Target, the protein component of ribonuclease P from Clostridia: MKNALKREKDFNYVFNKGKRVGCRTLTMVYAKSNELKVGFCVSKKHGKAVKRNYVKRVLRSAFHEYSKTLGDYYIAFIPKIRDTYCLKEISKDMQYLFSKENLFK

Starting nanobody: EVQLVESGGGVVQPGGSLRLSCAASGSISNILPSAWYRQAPGKQRELVALITAYGNTYSADSVKGRFTISRVNAKDTVYLQMNSLRPEDTALYYCYMRSLEGGRYIDYWGQGTLVTVSS

In silico complex, binder last:
């Protein structure tokens, strides 16, 4: 797995030390680190297993448009609760958040 | 082997304009983002502008309002329109593209085209 944020301690680090920034479809929590890692916080509130896997797939696809262009951060994305999750919308919102927080390298 | 080829660099006076072009020497399927980077002597390479597969754009604060990235519907050609050029914009400008081919991300870089802004 490429840039996955997997360990509970790494999630705890991001959530305890990170900056929270939101937009229409996403909340992003991030902290400076020595590598780029990303986690997608999709819970039962977002739907059943099939929908949760779809939402994760959309988030992962959108993130990987940018992964080469980002600096070294631990990042967690928490999607807002919505009926549908469009790749184009999510990608636009990720670009907005990365730009606003100066995460491009 | 596919290569990105930049063109349009040159010498221009302050306040002038240039339009950089970047094209692939062959076909690249499933291009995701394209971007322009620049590197001035003694400085780190920096992202200048980025366009996503869906047409969303980003420009660095240092060039916002002056530089515009765009892509032609052939998908293999990316432009950087540079207006109101300043001496600080002098740099080697690189084209970048990322593709997703057969489940793998492939990064393409150009050789760079030199832009010099001077009296």
């Amino acid at each position: 797995m490429k840039n996955a944020l997997k360990r509970e301690k790494d999630f705890n680090y991001v959530f305890n030390k990170g900056k929270r920034v939101g937009c229409r479809t996403l909340t992003m929590v991030y902290a400076k680190s020595n590598e780029l890692k990303v986690g997608f916080c999709v819970s039962k509130k977002h739907g059943k297993a099939v929908k949760r896997n779809y939402v994760k797939r959309v988030l992962r696809s959108a993130f990987h448009e940018y992964s080469k262009t980002l600096g070294d951060y631990y990042i967690a994305f928490i999607p807002k609760i919505r009926d549908t999750y469009c790749l184009k919308e999510i990608s636009k919102d990720m670009q907005y958040l990365f730009s606003k927080e100066n995460l491009f390298k | 082997e596919v290569q990105l080829v930049e063109s349009g660099g040159g010498v221009v006076q302050p306040g002038g304009s240039l339009r950089l072009s970047c094209a692939a020497s062959g076909s690249i399927s499933n291009i995701l983002p394209s971007a322009w980077y620049r590197q001035a002597p003694g400085k780190q390479r920096e992202l200048v502008a980025l366009i996503t597969a869906y047409g969303n754009t980003y420009s660095a604060d240092s060039v916002k309002g002056r530089f515009t990235i765009s892509r032609v519907n052939a998908k293999d050609t990316v432009y950087l329109q540079m207006n109101s050029l300043r001496p600080e914009d002098t740099a080697l400008y690189y084209c970048y593209m990322r593709s997703l081919e057969g489940g793998r991300y492939i990064d393409y870089w150009g050789q760079g085209t030199l832009v010099t802004v001077s009296s």

The site comprised two helical stretches of the target, Arg60 to Thr69 and Leu87 to Ser99, and a loop bearing Phe104. Numbering is sequential along each chain, with no antibody scheme, and every change was made in the nanobody. All structures and effects came from computer modelling, and none was confirmed by experiment.

## Mutant 1: positions 52 and 54

The changes p.Thr52Val and p.Tyr54Phe each removed a hydroxyl from CDR2. Thr52 had rested on target Tyr66, and Tyr54 on target Leu87, Lys88 and Ser91. The predicted effect was positive, and this mutant became the baseline. Val52 reached target Glu65 as well as Tyr66, while Phe54 kept Leu87 and Lys88. Neither hydroxyl had formed a hydrogen bond to the target, so shedding them may have made burial cheaper.

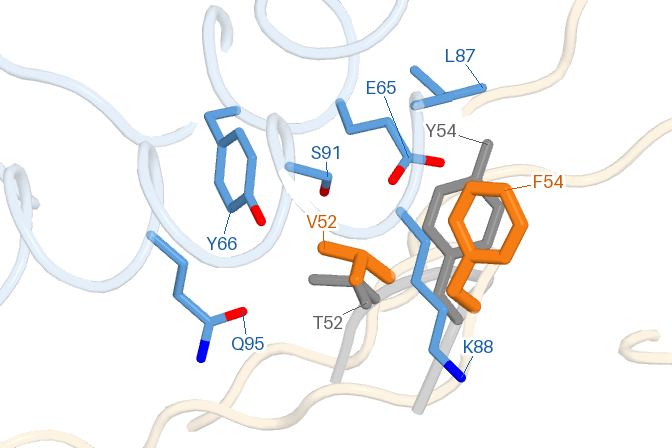
Changes p.Thr52Val and p.Tyr54Phe near target Glu65, Tyr66, Leu87 and Lys88, with old side chains gray, new ones orange and target residues blue. Here and below, any dashes link polar atoms that lie close in one sampled model; the text follows the consensus of the predictions, so the two can differ.

## Mutant 2: positions 52, 98 and 105

This mutant combined p.Val52His with p.Arg98Lys and p.Tyr105Asn in CDR3. Val52 had touched target Glu65 and Tyr66, Arg98 had hydrogen-bonded to target Ser67 and the His64 backbone, and Tyr105 had lain against His64. Computed binding went down sharply. No reliable pose emerged, leaving the cause unresolved.

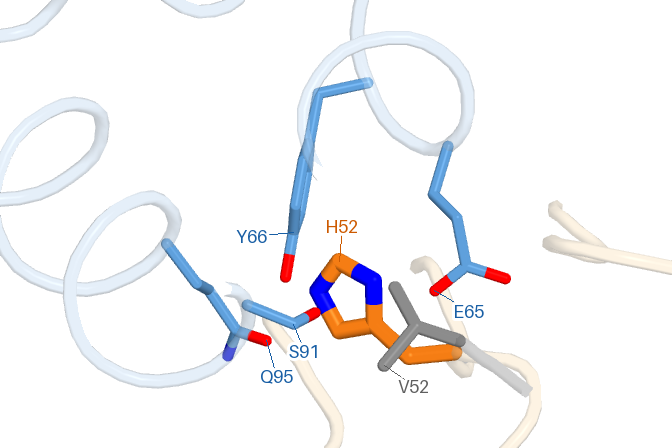
Change p.Val52His, overlaid on the earlier pose, near target Glu65 and Tyr66.

## Mutant 3: positions 58 and 105

Here p.Tyr58Phe accompanied p.Tyr105Gln. Tyr58 had contacted target Ser99 and Phe104, and Tyr105 target His64. The mutant was far inferior by the score. Phe58 added target Gln95 and Gln105 hydrogen-bonded to His64, so the contacts did not explain the loss.

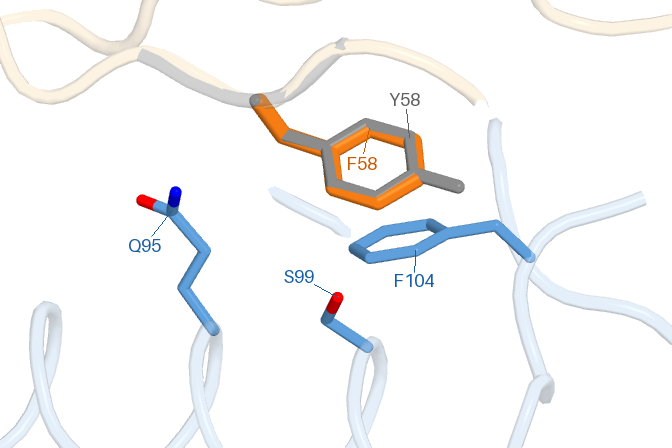
Change p.Tyr58Phe beside target Gln95, Ser99 and Phe104.

## Mutant 4: positions 54 and 96

The changes p.Phe54Leu and p.Tyr96Arg replaced rings that had touched target Leu87 and Lys88, and target Lys68, respectively. Predicted binding was greatly reduced. Those contacts survived, although binder Leu32 left target Glu65. Leucine may have covered the helix less fully, and arginine may have been repelled by Lys68.

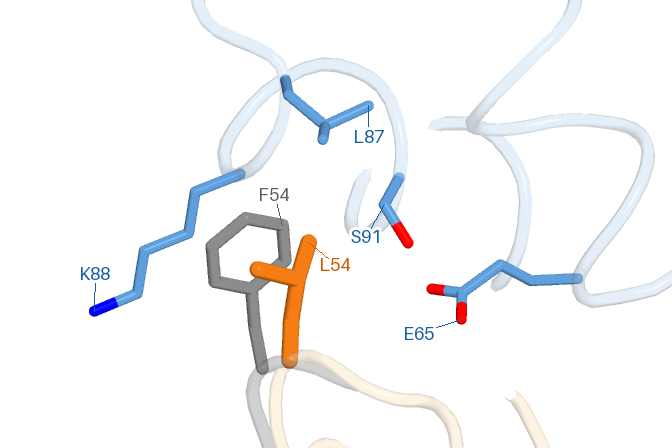
Change p.Phe54Leu beside target Leu87 and Lys88.

## Mutant 5: positions 52, 96 and 105

Next came p.Val52Ile, p.Tyr96Asp and p.Tyr105Phe. Val52 had met target Glu65 and Tyr66, Tyr96 target Lys68, and Tyr105 target His64. The predicted effect was strongly negative. Ile52 and Phe105 kept the old partners and Asp96 formed a salt bridge with Lys68, but binder Leu32 lost Glu65. The charge pair may not have repaid the loss of a ring, or isoleucine may have been too bulky.

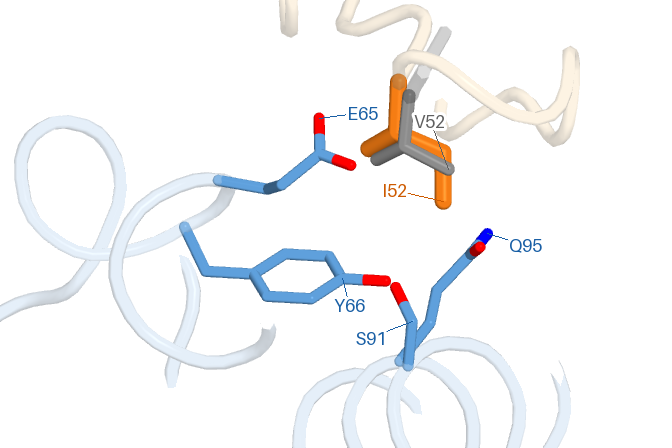
Change p.Val52Ile near target Glu65 and Tyr66.

## Mutant 6: positions 32 and 105

The CDR1 change p.Leu32Met was paired with p.Tyr105Ala. Leu32 had leaned on target Glu65, and Tyr105 on target His64. Computed binding fell steeply. Met32 touched both, whereas Ala105 made no lasting contact, suggesting that methionine could not substitute for the ring against His64.

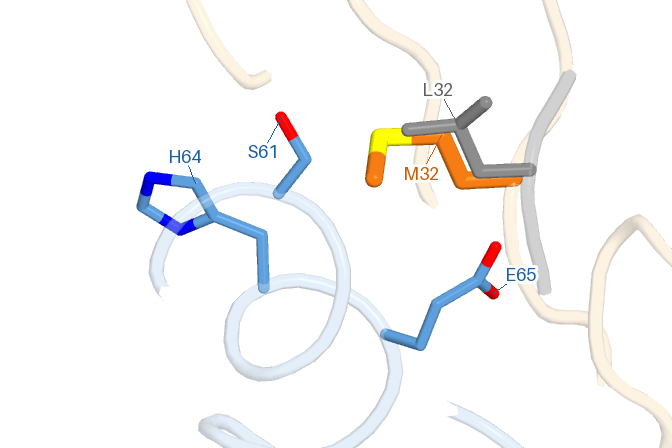
Change p.Leu32Met beside target Ser61, His64 and Glu65.

## Mutant 7: positions 105 and 107

With p.Tyr105His and p.Asp107Phe, the residues replaced were the tyrosine on target His64 and an aspartate that only grazed target Lys68. The pair was expected to reduce affinity markedly. His105 stayed on His64 and Phe107 settled against Lys68, so the contacts offered no clear reason.

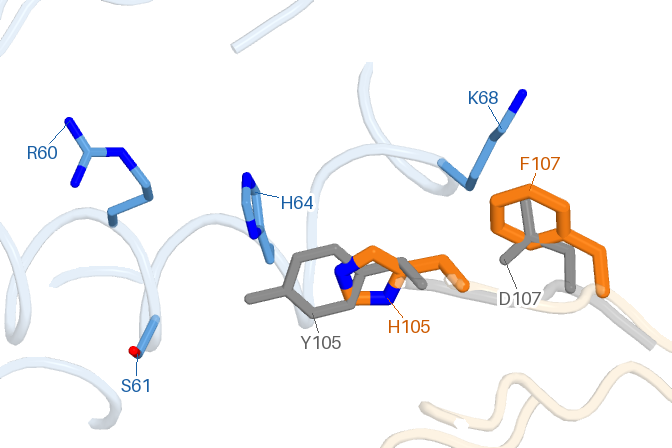
Changes p.Tyr105His and p.Asp107Phe near target His64 and Lys68.

## Mutant 8: positions 52 and 53

The changes p.Val52Gly and p.Ala53Arg altered neighbours in CDR2. Val52 had touched target Glu65 and Tyr66, and Ala53 had made a backbone hydrogen bond to Glu65. Predicted binding was improved, and both changes entered the baseline. Arg53 formed a salt bridge with Glu65. Gly52 hardly touched the target, yet binder Phe54 gained target Ser91 and Lys92, and binder Leu50 gained target Gln95. Glycine perhaps let the loop settle while arginine supplied a complementary charge, though their contributions were not separated.

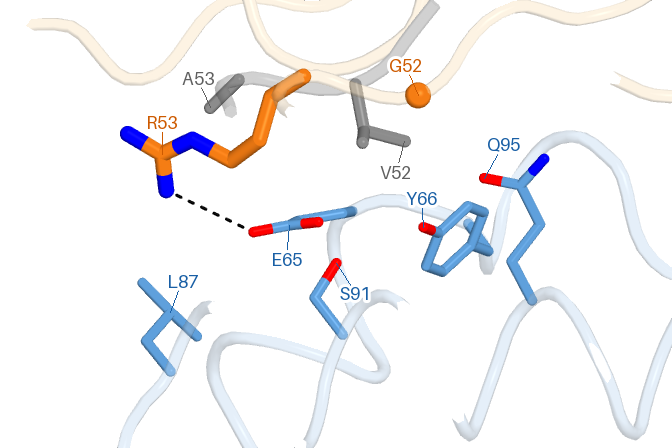
Changes p.Val52Gly and p.Ala53Arg near target Glu65, Tyr66 and Gln95.

## Mutant 9: positions 56 and 98

This mutant carried p.Asn56Asp and p.Arg98His. Asn56 had touched target Lys92 and hydrogen-bonded to target Gln95, while Arg98 had bonded to target His64 and Ser67. Computed binding went down. Salt bridges appeared from Asp56 to Lys92 and from binder Asp107 to target Lys68, but the side-chain bond to Gln95 and the bond to Ser67 vanished. The exposed charge pairs probably failed to compensate.

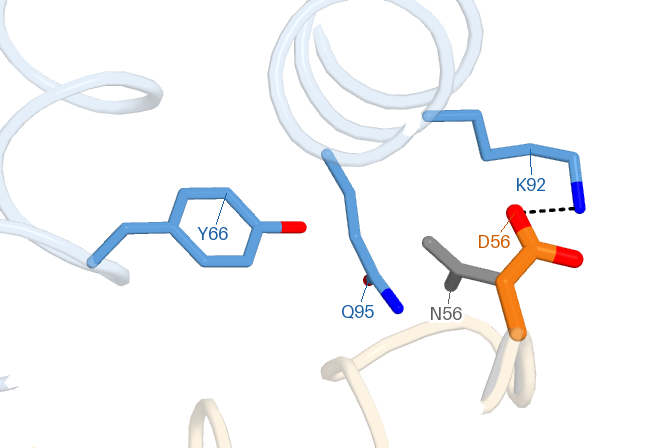
Change p.Asn56Asp beside target Lys92 and Gln95.

## Mutant 10: positions 96 and 98

The changes p.Tyr96Leu and p.Arg98Tyr replaced the ring on target Lys68 and the arginine bonded to target His64 and Ser67. By the score, the result was much inferior. Leu96 scarcely reached the helix, and Tyr98 kept the Ser67 bond but lost the His64 backbone. Either loss could have outweighed its new packing on target Glu65 and Lys68.

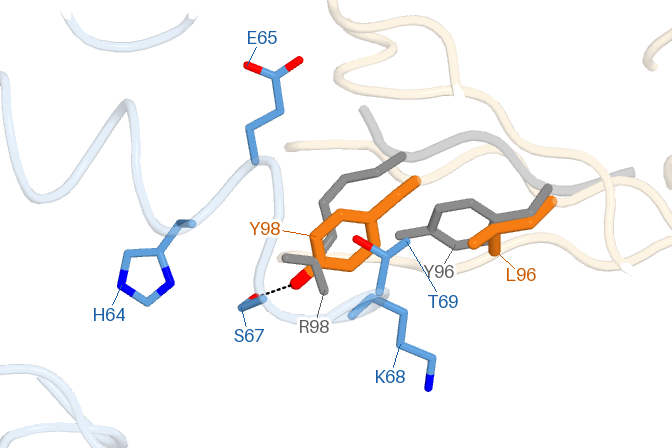
Changes p.Tyr96Leu and p.Arg98Tyr near target His64, Ser67 and Lys68.

## Mutant 11: positions 33 and 98

Here p.Pro33Tyr joined p.Arg98Glu. Pro33 had sat against target Glu65, and Arg98 had bridged target His64 and Ser67. The predicted effect was heavily negative, with no dependable pose. Crowding at 33 and a negative charge near Glu65 were both plausible causes.

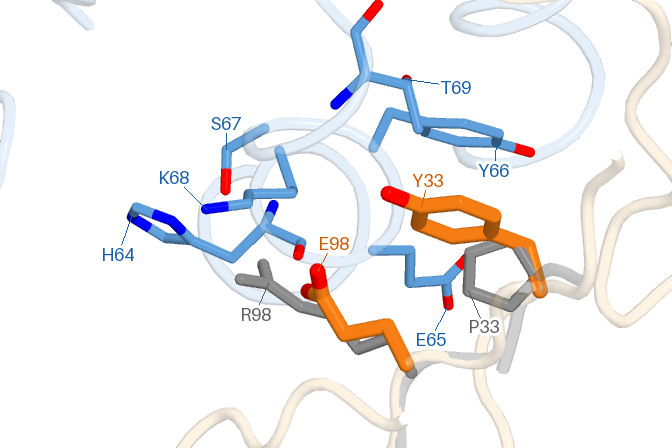
Changes p.Pro33Tyr and p.Arg98Glu, overlaid on the earlier pose, near target His64, Glu65 and Ser67.

## Mutant 12: positions 33, 54 and 58

The changes were p.Pro33Leu, p.Phe54Trp and p.Tyr58Glu. Pro33 had touched target Glu65; Phe54, target Leu87, Lys88, Ser91 and Lys92; and Tyr58, target Ser99 and Phe104. Predicted binding was reduced. Trp54 hydrogen-bonded to Ser91 and Glu58 to Ser99, but Glu58 missed Phe104. Leu33 shifted to target Tyr66 and Thr69, which binder Leu50 lost, hinting that the larger side chain displaced existing packing.

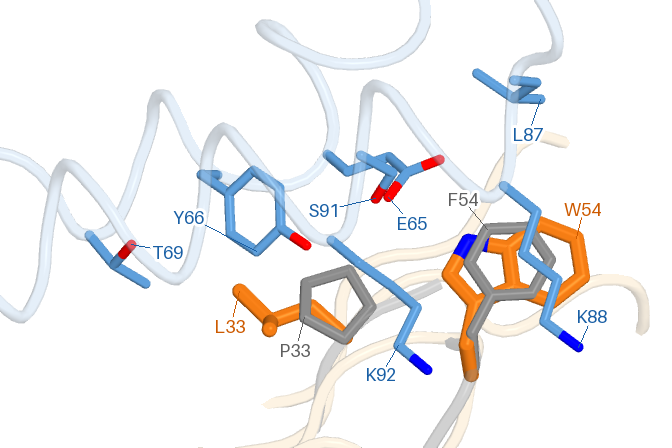
Changes p.Pro33Leu and p.Phe54Trp near target Tyr66, Thr69, Leu87 and Ser91.

## Mutant 13: positions 33, 56 and 58

This mutant combined p.Pro33Ala, p.Asn56Thr and p.Tyr58His. Pro33 had contacted target Glu65, Asn56 target Lys92 and Gln95, and Tyr58 target Ser99 and Phe104. The set was expected to enhance affinity and became the baseline. Ala33, which has the backbone NH that proline lacks, hydrogen-bonded to Glu65. Thr56 preserved the bonds to Gln95, His58 bonded to Ser99 while staying on Phe104, and binder Arg53 gained a bond to the target Ser61 backbone. The gain probably came from adding hydrogen bonds at little cost in packing.

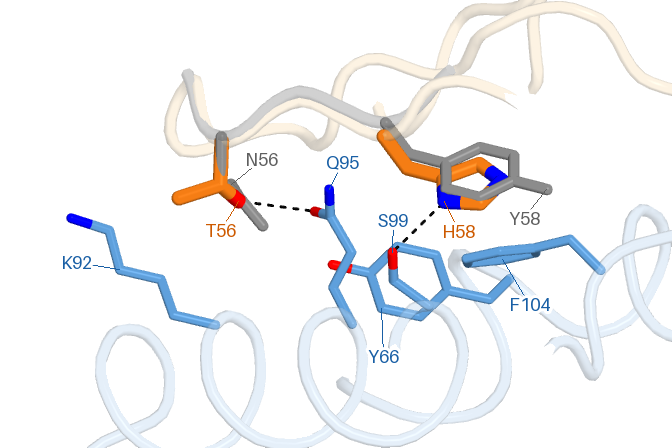
Changes p.Asn56Thr and p.Tyr58His beside target Lys92, Gln95, Ser99 and Phe104.

## Mutant 14: positions 33, 52 and 107

The changes p.Ala33Met, p.Gly52Asn and p.Asp107Tyr all added bulk. Ala33 had bonded to target Glu65, whereas Gly52 and Asp107 had only brushed the target. Computed binding dropped substantially. Asn52 hydrogen-bonded to target Tyr66, Ser91 and Gln95, but Met33 lost the Glu65 bond and Tyr107 found no stable partner. Binder Leu32, Leu50 and Arg53 also lost contacts, consistent with crowding.

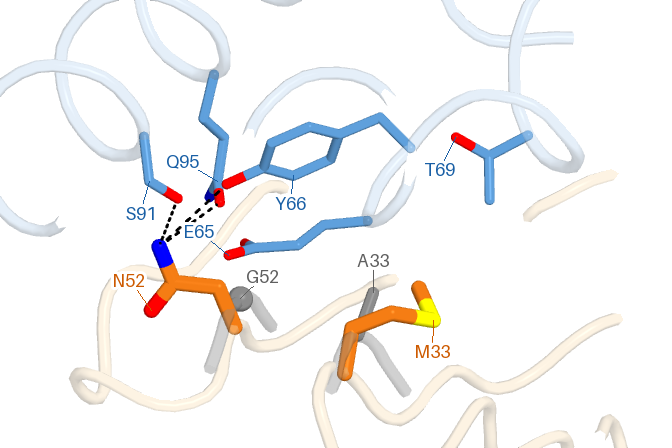
Changes p.Ala33Met and p.Gly52Asn near target Glu65, Tyr66, Ser91 and Gln95.

## Mutant 15: positions 56, 58 and 96

Next were p.Thr56Ile, p.His58Asp and p.Tyr96Pro. Thr56 had bonded to target Gln95, His58 had engaged target Ser99 and Phe104, and Tyr96 had covered target Lys68 and Thr69. The mutant was far inferior by the score. Ile56 lost the side-chain hydrogen bond, Asp58 lost Phe104, and Pro96 fell out of steady contact. These losses probably added up.

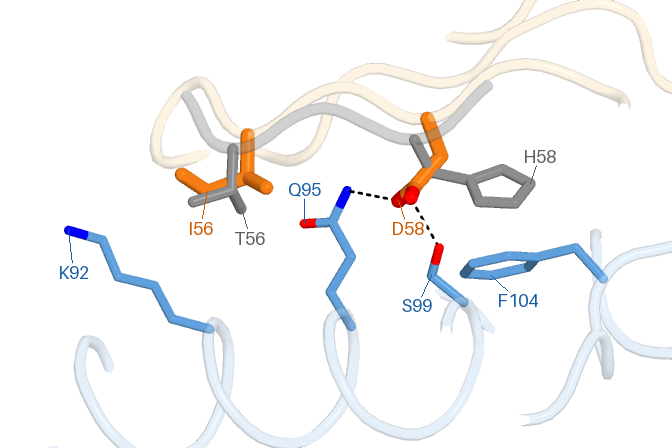
Changes p.Thr56Ile and p.His58Asp near target Gln95, Ser99 and Phe104.

## Mutant 16: positions 32 and 98

The changes p.Leu32Asn and p.Arg98Asn replaced two residues touching target Glu65, with Arg98 also bonded to target His64 and Ser67. Predicted binding was severely reduced. Asn32 stayed on Glu65, but Asn98 made neither hydrogen bond, presumably for lack of reach.

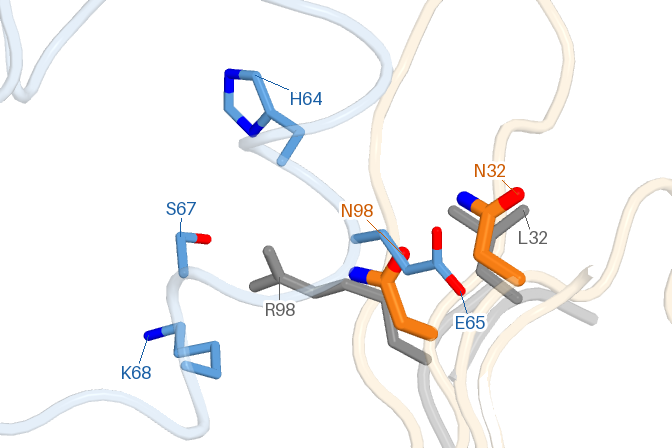
Changes p.Leu32Asn and p.Arg98Asn near target His64, Glu65 and Ser67.

## Mutant 17: positions 98 and 107

Here p.Arg98His was paired with p.Asp107Gly. Arg98 had bonded to target His64 and Ser67, and Asp107 had skimmed target Lys68. The predicted effect was negative. His98 bonded to the target backbone at His64 and Glu65 but missed Ser67, Gly107 made no steady contact, and binder Ala33 lost its Glu65 bond. Histidine seemed only a partial substitute for arginine.

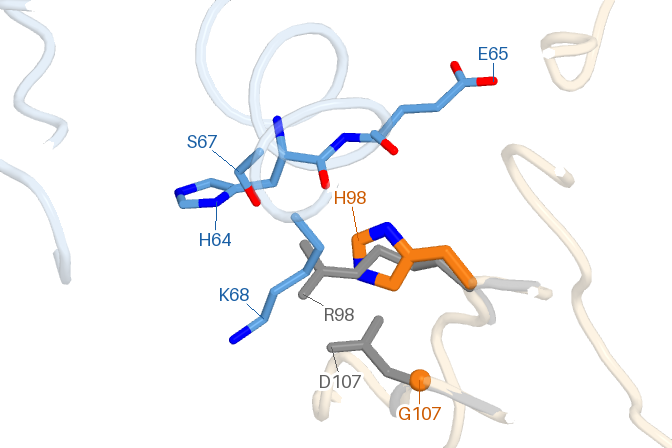
Changes p.Arg98His and p.Asp107Gly near target His64, Glu65, Ser67 and Lys68.

## Mutant 18: positions 52 and 54

This mutant carried p.Gly52Arg and p.Phe54Leu. Gly52 had lightly touched target Glu65, Tyr66 and Gln95, and Phe54 had spanned target Leu87, Lys88, Ser91 and Lys92. Computed binding went far down, and no credible pose was found. Arginine may not have fitted between the helical stretches, although the loss of the ring could also have mattered.

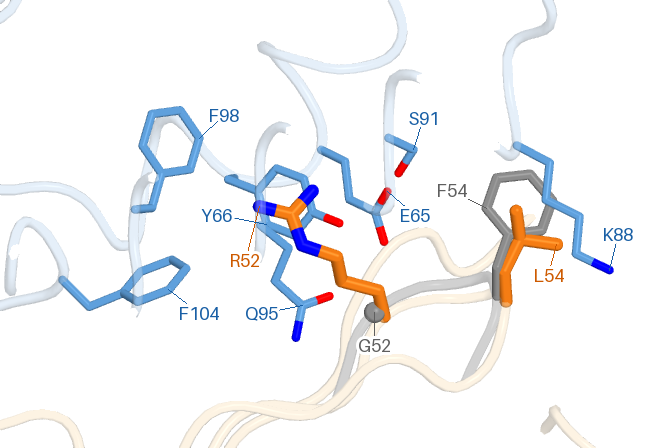
Changes p.Gly52Arg and p.Phe54Leu, overlaid on the earlier pose, near target Glu65, Tyr66, Lys88 and Gln95.

## What the predictions favored

Mutant 13 was the best design, far superior to the start by the score and with a confidently modelled interface. It carried p.Pro33Ala, p.Thr52Gly, p.Ala53Arg, p.Tyr54Phe, p.Asn56Thr and p.Tyr58His.

Its sequence: EVQLVESGGGVVQPGGSLRLSCAASGSISNILASAWYRQAPGKQRELVALIGRFGTTHSADSVKGRFTISRVNAKDTVYLQMNSLRPEDTALYYCYMRSLEGGRYIDYWGQGTLVTVSS

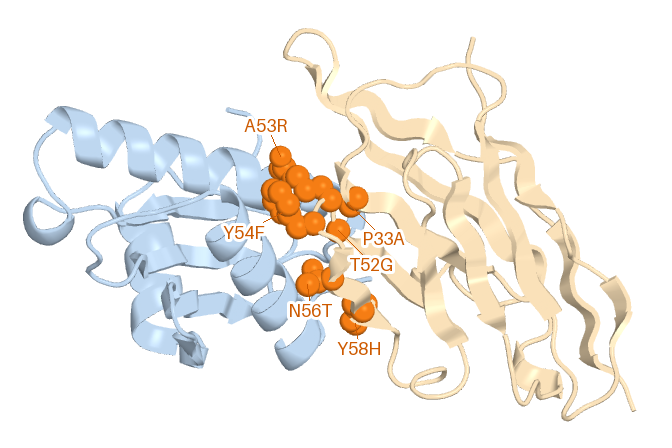
The whole final complex, with the target pale blue, the binder pale orange and side chains that differ from the start as orange spheres.

Because changes always came in groups, these preferences remained inferences. Around target Glu65, the predictions favored binder Arg53 for a salt bridge, Leu32 for packing and a small residue at 33 with a free backbone NH. Along the other helical stretch they favored Phe54 against target Leu87 to Lys92, a neutral hydrogen-bonding residue at 56 for target Gln95, and a polar ring at 58 serving both target Ser99 and Phe104. Binder Leu50 and framework Leu47, never varied, added packing on Phe104.

In CDR3, the predictions favored keeping Arg98 for target His64 and Ser67, Tyr96 for target Lys68 and Thr69, and Tyr105 for His64, since every mutant that replaced one of them scored lower. They argued against bulk at 33, anything larger than valine at 52, and acidic residues that gained a salt bridge to a target lysine at the expense of packing or hydrogen bonds.